The target was the uncharacterized protein aq_532 from Aquifex aeolicus.

Target sequence: SDYLLRAESLFSQLKDANAKEETPYLYGKVKGYYEAIKLYAVEYKEDRIKTLFTLMSKNTKKAVRGAYTEREPLTELITFEPRVYFEEYCDGIMDECFYEKHYEKEKFIELVDYFSLKRRVEFLRNHEGKYCAPFDFGMAEALFNAVSLELMQEKPDEKVLIALREKLEPILVMAEEKLRYAMKKELPCYRNRLSEHIGYWKP

Starting antibody Fv (each chain numbered sequentially; H: and L: mark heavy and light chain residues, and target residues have no prefix): VH: QVTLKESGPTLVKPTQTLTLTCTFSGFSLSTRGMGVAWIRQPPGKALEWLALIYWDDDKYYYPALKNRLTITKDTSKNQVVLTMTNMDPVDTATYYCAHTEWSDYFPFDYWGQGTLVTVSS VL: EIVLTQSPDFQSVTPKEKVTITCRASQSISRYIHWYQQKPDQYPKLLIKYASQSFSGVPSRFSGSGSGTDFTLTINSLEAEDAATYYCQQYYSWPYTFGQGTKVEIK

This is the structural model for those sequences.
């Protein structure tokens, strides 16, 4: 599709700026959005691609600028906040009523284990994931944003959600393992960052 | 429902080795992110962290006690074992085991009831 | 090793009044602090994680705040069942350490 060709063009801008080395978090985030766009293109969901491409483009521009200014801020985290409701049912024999807690789109939330994904991504974001596992965290964050955006759709696509979840899990695990190592060893990326230039973790 | 319970001797003589077992239910150490810690509290004093083991057998020890502590797990039995060598009267304390989860900010969110271990001649 | 110093060591407070407990770290620990409640002869219970996130089932009167070296646990309207010793605990650096505790009693 037109968006795929335009997305591939964005990587040329990243290469020219040496973004993989200079802004690895934003590079990872751009890569994650690109992977989501490719998945949607295979599923012929062009209407979903436009939002992801906008986010990809925005983060590409920040990566290019960040490579020249030596600045790499955290960018968007998109979370789906489902409404909670209670379903009442009554035991006619005992004339008692019970309330059962439910979430909107509960089966889709359960399909991807959304609350666990949200907690894991937020943990990385709050504990120096950008510095200790920049590429993997950025990519995981973008794929998580794609999951959130799909859950926000009027009718989420189960096949897309499963595919996004499957791509996200190994990347999220890698980011978590890098952060665990950094925390245990108290690497500069995690501890004693006295200047903004201390310590991206490198394998 | 997450529960943990400590078991082992309540009286130990100086120089002896203490072995404590934490038996738990409501979670498994086969599950990514899960961990079990040991914390002690001398009578009337503050809490002191001792050791921690995670689902993947990654282990952490309080540095000053590292040479005296061993933590192991038996995932199939839902048990974690703490061994502490060369016990001394200053080690008299209530010993707790507690659940933690790595990606949930590492809190000790569920605790056992504790077991008082007295070290005396 | 990071030392956590709580203040005050002891507080006797009239019911329904506000209780403030502080925890000061010997170095910056960002927001990597938890708060626990321990009632007499009981095991500790988690109240607040990551400086300000309430644990499940914790009454809304409990709140936490702070970053860097200075942290606060607040009980905005003390209830009788809140009489306990409160501990802060850092997880920024190994070994994990606890504050010395703050005992809160009902006046």
């Amino acid at each position: 599709s037109d968006y795929l060709l335009r997305a591939e063009s964005l990587f040329s801008q990243l290469k020219d700026a040496n973004a993989k080395e200079e802004t690895p978090y934003l590079y990872g985030k751009v890569k994650g959005y690109y992977e989501a766009i490719k998945l949607y293109a295979v599923e012929y969901k062009e209407d979903r691609i436009k939002t992801l491409f906008t986010l990809m483009s925005k983060n590409t521009k920040k990566a290019v600028r960040g490579a020249y200014t030596e600045r790499e801020p955290l960018t968007e985290l998109i979370t789906f906040e489902p409404r909670v409701y209670f379903e009442e049912y009554c035991d006619g024999i005992m004339d008692e009523c019970f309330y059962e807690k439910h979430y909107e789109k509960e089966k889709f939330i359960e399909l991807v284990d959304y609350f666990s994904l949200k907690r894991r991504v937020e943990f990385l974001r709050n504990h120096e994931g950008k510095y200790c596992a920049p590429f993997d965290f950025g990519m995981a964050e973008a794929l998580f944003n794609a999951v959130s955006l799909e859950l926000m759709q009027e009718k989420p696509d189960e096949k897309v959600l499963i595919a996004l979840r499957e791509k996200l899990e190994p990347i999220l695990v890698m980011a978590e393992e890098k952060l665990r190592y950094a925390m245990k060893k108290e690497l500069p990326c995690y501890r004693n960052r006295l200047s903004e230039h201390i310590g991206y973790w490198k394998p | 429902q997450v529960t943990l319970k400590e078991s082992g001797p309540t009286l130990v003589k100086p120089t002896q080795t203490l072995t404590l077992t934490c038996t738990f239910s409501g979670f498994s150490l086969s599950t990514r992110g899960m961990g079990v810690a040991w914390i002690r509290q001398p009578p009337g004093k503050a809490l002191e962290w001792l050791a921690l083991i995670y689902w993947d057998d990654d282990k952490y020890y309080y540095p000053a006690l590292k040479n005296r502590l061993t933590i192991t797990k038996d995932t199939s039995k839902n048990q974690v074992v703490l061994t502490m060598t060369n016990m001394d009267p200053v080690d008299t304390a209530t010993y707790y085991c507690a659940h933690t989860e790595w990606s949930d900010y590492f809190p000790f969110d569920y605790w056992g009831q504790g077991t008082l271990v007295t070290v005396s001649s | 090793e990071i030392v956590l110093t709580q203040s005050p060591d002891f507080q006797s407070v009239t019911p329904k009044e506000k209780v403030t407990i502080t925890c000061r770290a010997s170095q910056s620990i960002s927001r990597y602090i938890h708060w626990y409640q321990q009632k007499p002869d009981q095991y500790p219970k988690l109240l607040i994680k990551y400086a300000s996130q309430s644990f499940s089932g914790v009454p809304s009167r409990f709140s936490g705040s702070g970053s860097g070296t200075d942290f606060t646990l607040t009980i905005n309207s003390l209830e009788a069942e809140d009489a306990a010793t409160y501990y802060c605990q850092q997880y920024y650096s190994w070994p994990y350490t606890f504050g010395q505790g703050t005992k809160v009693e009902i006046k």

All structures and outcomes here were computed, and none was confirmed by experiment.

## Mutant 1

H:D56Y, H:F106I, L:Y32R and L:Y92D together were far inferior by the score, so the starting design remained the template. Originally, H:D56 formed a salt bridge with R180, H:F106 lay against F123 and M183, and the two tyrosines covered H127, Y190 and R191. Losing a charge pair and three aromatic rings was plausibly too much, but the mutant could not be placed reliably, and no single change could be blamed.

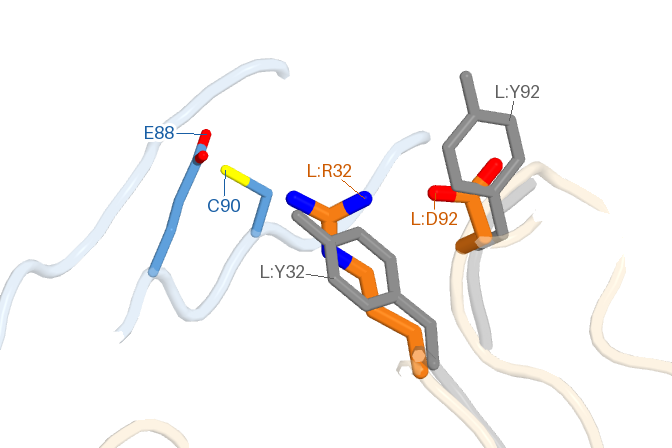
L:Y32R and L:Y92D near E88 and C90, with the old binder laid onto the new pose (old side chains gray, new ones orange, target residues blue). The close-ups each come from a single predicted structure, whose polar contacts are dashed; some don't hold up in repeat predictions, and the text doesn't count them.

## Mutant 2

With H:G33S, H:L52Y, H:S103N, L:S30R and L:R31S, predicted affinity rose, and all five entered the template. L:S30 had made no lasting contact, whereas the longer, positive L:R30 paired with E128 and hydrogen bonded to the backbone of Y190 and R191, despite the nearby positive R193. H:N103 kept the serine's contact with R120 and added a hydrogen bond to E176. The salt bridge to R119 passed from H:E101 to H:D104. The other three positions stayed out of steady contact, making L:R30 and H:N103 the likeliest contributors, though neither was introduced alone.

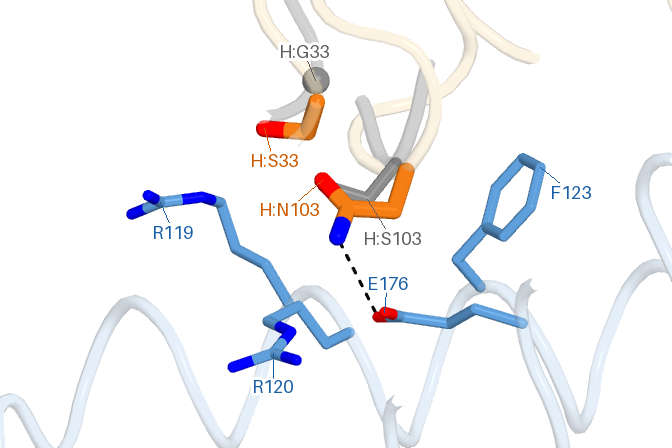
H:S103N and H:G33S with R119, R120, F123 and E176.

## Mutant 3

L:R30F alone made the modelled interaction much weaker and was dropped. The phenylalanine lay along R193 to E196, and its neighbors gained hydrogen bonds, but the arginine's bonds to E128, Y190 and R191 were gone. Farther away, H:R32 lost its salt bridge to E176. An acid and exposed backbone apparently suited a charged hydrogen bond donor much better than a nonpolar ring.

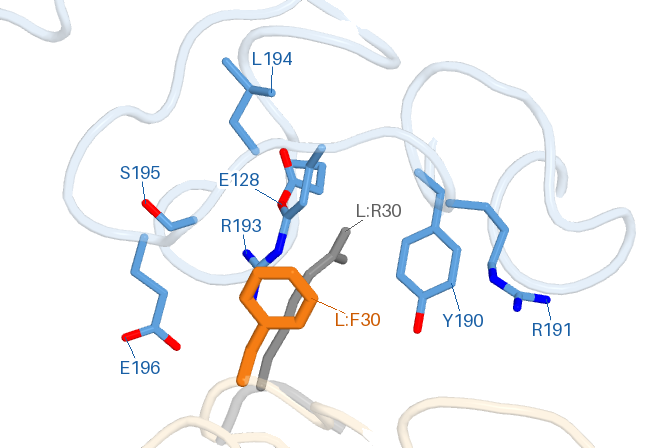
L:R30F with E128, Y190, R191 and R193 to E196.

## Mutant 4

The calculation favored H:Y52H, H:K66T and H:E101Y, and this mutant became the template. H:Y101 rested against R119 and hydrogen bonded to it, where the glutamate had lacked a steady partner. H:D104 traded its R119 salt bridge for simple packing, H:N103 reached F123, and the H:K59 backbone bonded to K184. Neither H:52 nor the framework position H:66 engaged the target before or after, but indirect effects could not be excluded.

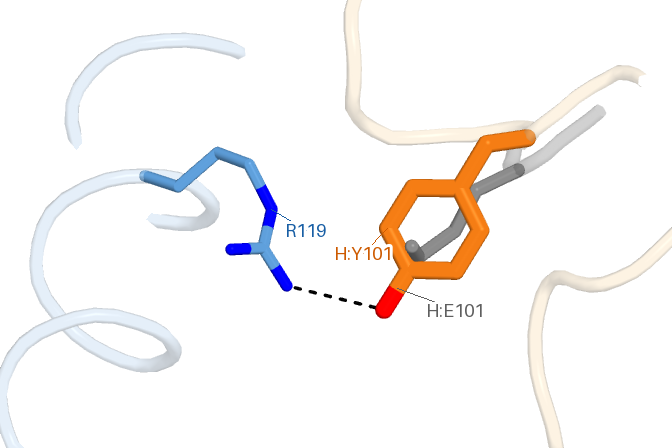
H:E101Y with R119.

## Mutant 5

H:Y101E, H:W102F and L:Q53R left predicted affinity about level, and the template stood. H:E101 formed a salt bridge with R119 in place of the tyrosine's contacts, and L:R53 added one with E122. H:W102 had touched F123, E176, L179 and R180, while the smaller phenylalanine reached only E176 and R180. Gains and losses may have cancelled, or each may have mattered little.

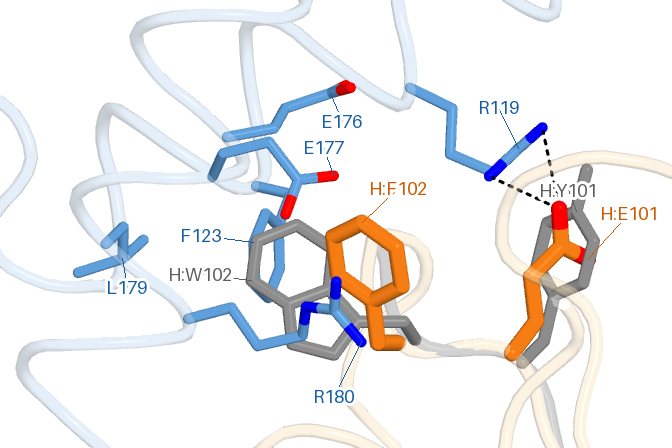
H:W102F and H:Y101E with R119, F123, E176, L179 and R180.

## Mutant 6

H:S33D, H:Y101E and H:W102F were strongly disfavored by the calculation and were discarded. H:E101 again paired with R119, and H:F102 kept all the tryptophan's partners except L179. Both changes had been tolerated in mutant 5, which pointed to H:D33. Unlike the uncharged serine, it put a negative charge close to E176, probably causing repulsion.

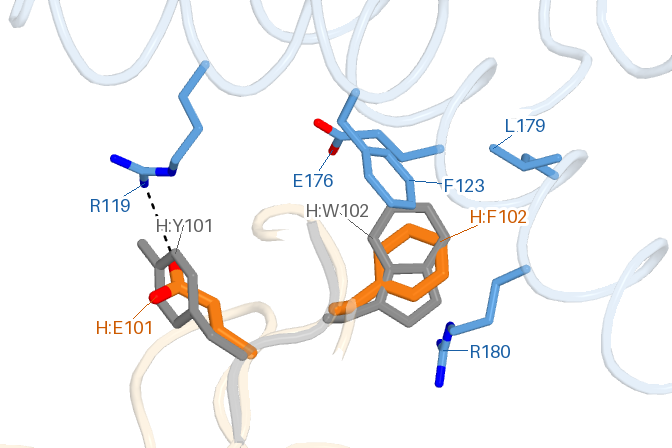
H:W102F and H:Y101E beside R119, F123, E176, L179 and R180.

## Mutant 7

Combining H:W102F with L:Y96W roughly tied with the template, which was retained. The smaller ring gave up F123 and L179, while H:Y54 and H:D58 gained packing against R180. Neither residue at L:96 made steady contact with the target. The full reach of tryptophan at H:102 seemed dispensable.

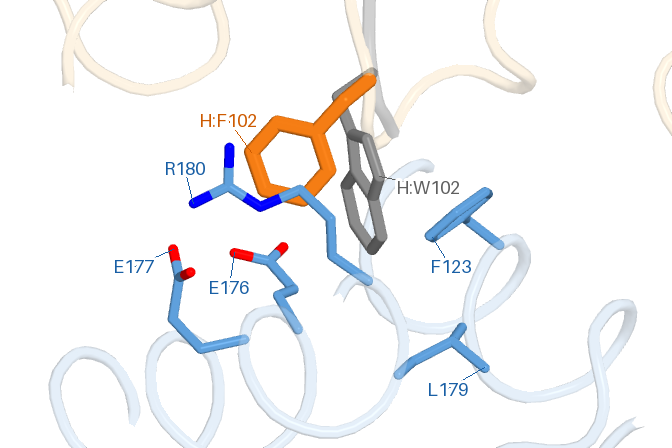
H:W102F with F123, E176, E177, L179 and R180.

## Mutant 8

H:Y101E, H:W102F and H:F106W were neither superior nor inferior by the score, and were not adopted. H:W106 covered F123 and M183 just as phenylalanine had, suggesting that this nonpolar patch accepted a larger ring without rewarding it. H:F102 again held only E176 and R180, and both H:E101 and H:D104 formed salt bridges with R119.

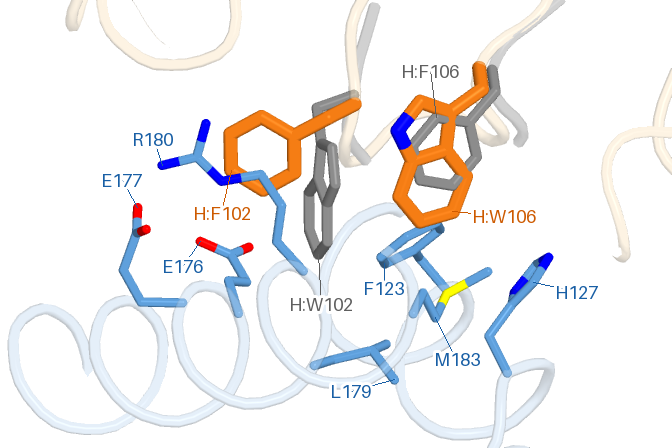
H:W102F and H:F106W with F123, H127, E176, R180 and M183.

## Mutant 9

With H:S33A, H:Y101E and H:W102F, the modelled interaction was essentially unchanged, and so the template stayed. H:A33, like the serine, had no steady partner, and H:E101 and H:F102 behaved as in mutant 8. This sequence differed from mutant 6 only in having alanine instead of aspartate at H:33, which tied that large predicted loss to the aspartate.

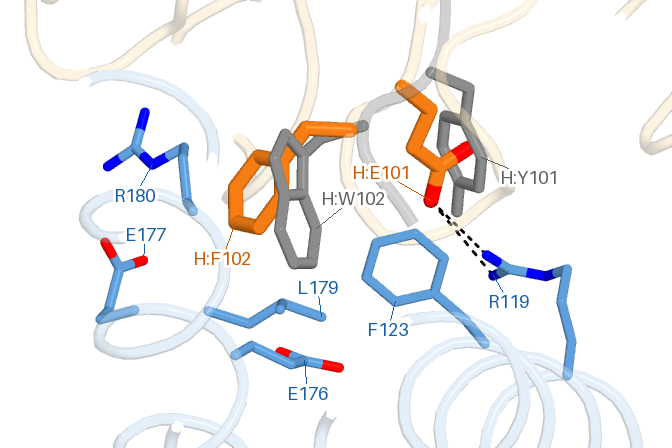
H:W102F and H:Y101E among R119, F123, E176, E177, L179 and R180.

## Mutant 10

H:S33A, H:Y101E, H:W102F and L:Y96W were slightly superior by the score, and all four were carried forward. This time H:E101 made no stable contact, leaving R119 to a salt bridge from H:D104, while H:F102 retained E176 and R180. Only L:Y96W separated this from mutant 9, yet it had no steady target contact and had brought no gain in mutant 7. The contacts did not explain the small advantage.

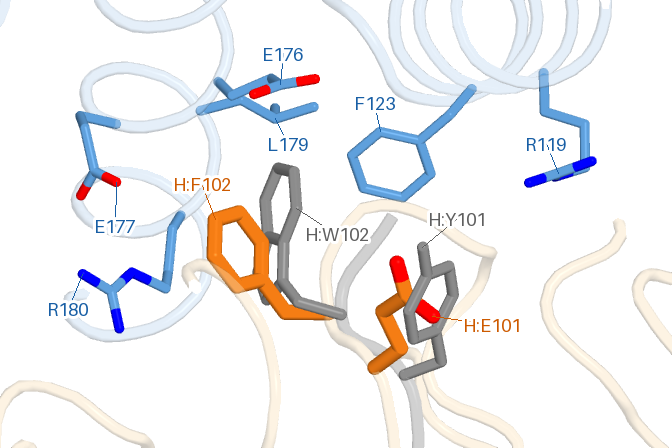
H:W102F and H:Y101E shown with R119, F123, E176 and R180.

## Mutant 11

L:Y32Q barely moved predicted affinity and was not kept. The tyrosine had lain against H127 and Y190 and hydrogen bonded to E128. Glutamine still touched H127 and bonded to Y190, while L:R30 gained a bond to the N192 backbone. Polar contacts apparently could stand in for the ring here.

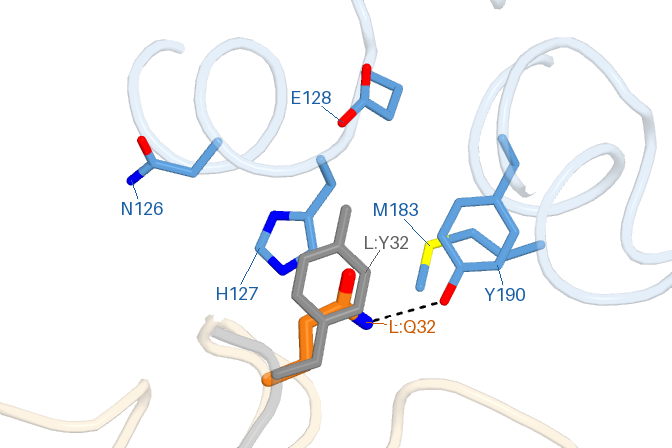
L:Y32Q with N126, H127, E128, M183 and Y190.

## Mutant 12

With H:A33S and L:W94R, predicted affinity fell sharply, leaving the template in place. L:W94 had stretched across K184 and E186 and hydrogen bonded to the M183 backbone. Arginine stayed against K184 and kept the main-chain bond to E186, but lost the E186 packing and bonded to the backbone of K184 instead of M183. H:K59 also lost its bond to K184. Serine at H:33 made no steady contact and had served in earlier templates, so L:W94R was the likelier cause.

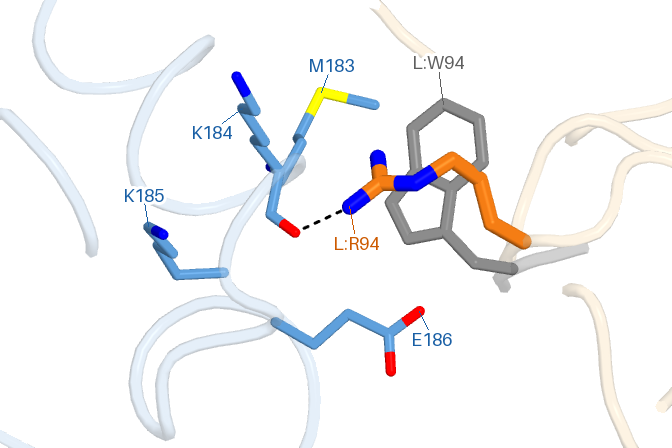
L:W94R with M183, K184, K185 and E186.

## Mutant 13

H:A33S, H:E101D and L:W94Y were far inferior by the score and were set aside. L:Y94 only grazed K184 and E186, without the tryptophan's hydrogen bonds, suggesting that a smaller aromatic was not enough. H:D101 brushed R119, and H:S33 had no steady partner. The salt bridge from H:R32 to E177 and the contact of H:W55 with R180 also disappeared, so the damage may have had several sources.

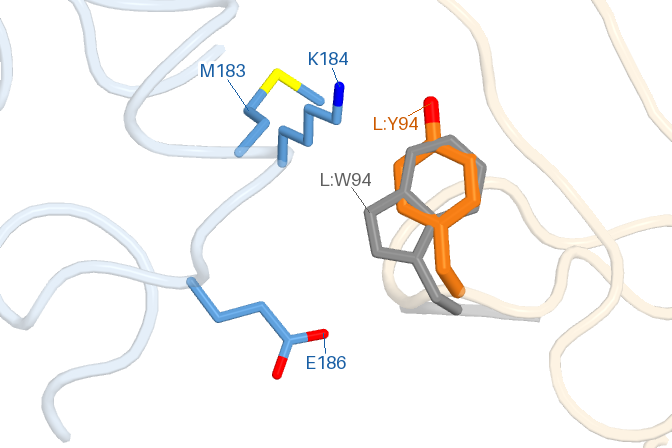
L:W94Y with M183, K184 and E186.

## Mutant 14

H:A33S, L:W94Y and L:W96Y weakened the modelled interaction, and the template held. Again L:Y94 scarcely reached K184 and E186, while H:33 and L:96 stayed out of steady contact. All three mutants lacking L:W94 were disfavored, consistent with a need for its broad indole ring and hydrogen bond donor, although each also carried H:A33S.

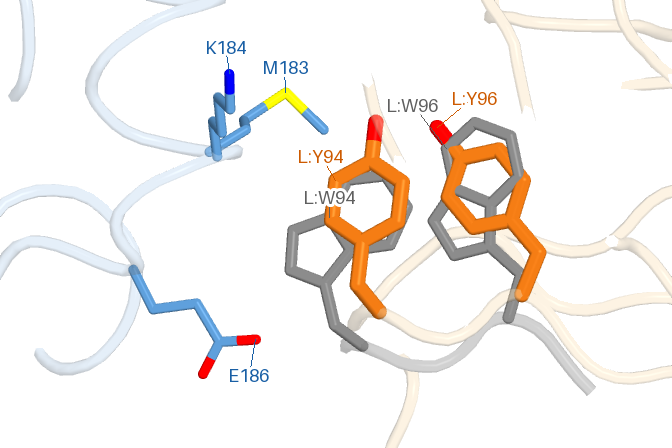
L:W94Y and L:W96Y with M183, K184 and E186.

## What the predictions favored

Mutant 10 was the best design overall, far superior to the start by the score, with a confidently predicted interface.

Its sequence: VH: QVTLKESGPTLVKPTQTLTLTCTFSGFSLSTRAMGVAWIRQPPGKALEWLAHIYWDDDKYYYPALTNRLTITKDTSKNQVVLTMTNMDPVDTATYYCAHTEFNDYFPFDYWGQGTLVTVSS VL: EIVLTQSPDFQSVTPKEKVTITCRASQSIRSYIHWYQQKPDQYPKLLIKYASQSFSGVPSRFSGSGSGTDFTLTINSLEAEDAATYYCQQYYSWPWTFGQGTKVEIK

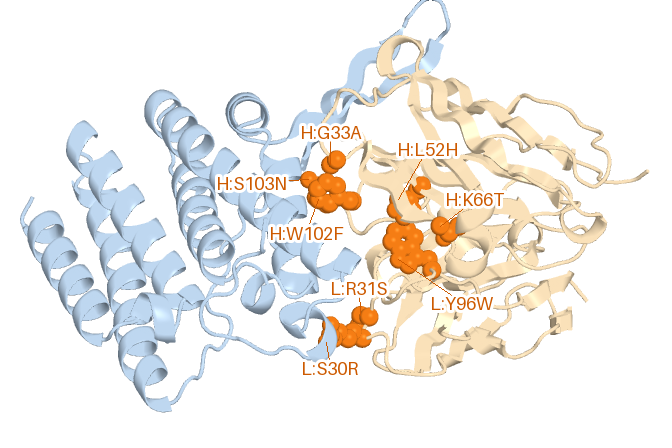
The final complex, with the target pale blue, the binder pale orange and side chains that differ from the start as orange spheres.

The predictions favored a binder that met this target's charges with opposite ones. Arginine at L:30, facing E128 and the backbone around Y190, had the most direct support. H:R32 paired with E176 and E177, H:D56 with R180, H:D58 with R180 and K184, and H:D104 with R119, though none of these was varied alone.

Aromatic side chains carried much of the rest: tryptophan at L:94 against K184 and E186, phenylalanine or tryptophan at H:102 by E176 and R180, and either ring at H:106 over F123 and M183. The unchanged H:Y105, L:Y50 and L:Y91 surrounded N126 and H127. Among polar residues, asparagine at H:103 belonged to a favored combination, and glutamine was tolerated at L:32.

The calculations argued against an acid at H:33 near E176, a nonpolar ring at L:30, arginine or tyrosine at L:94, and removing several aromatic contacts and a salt bridge at once.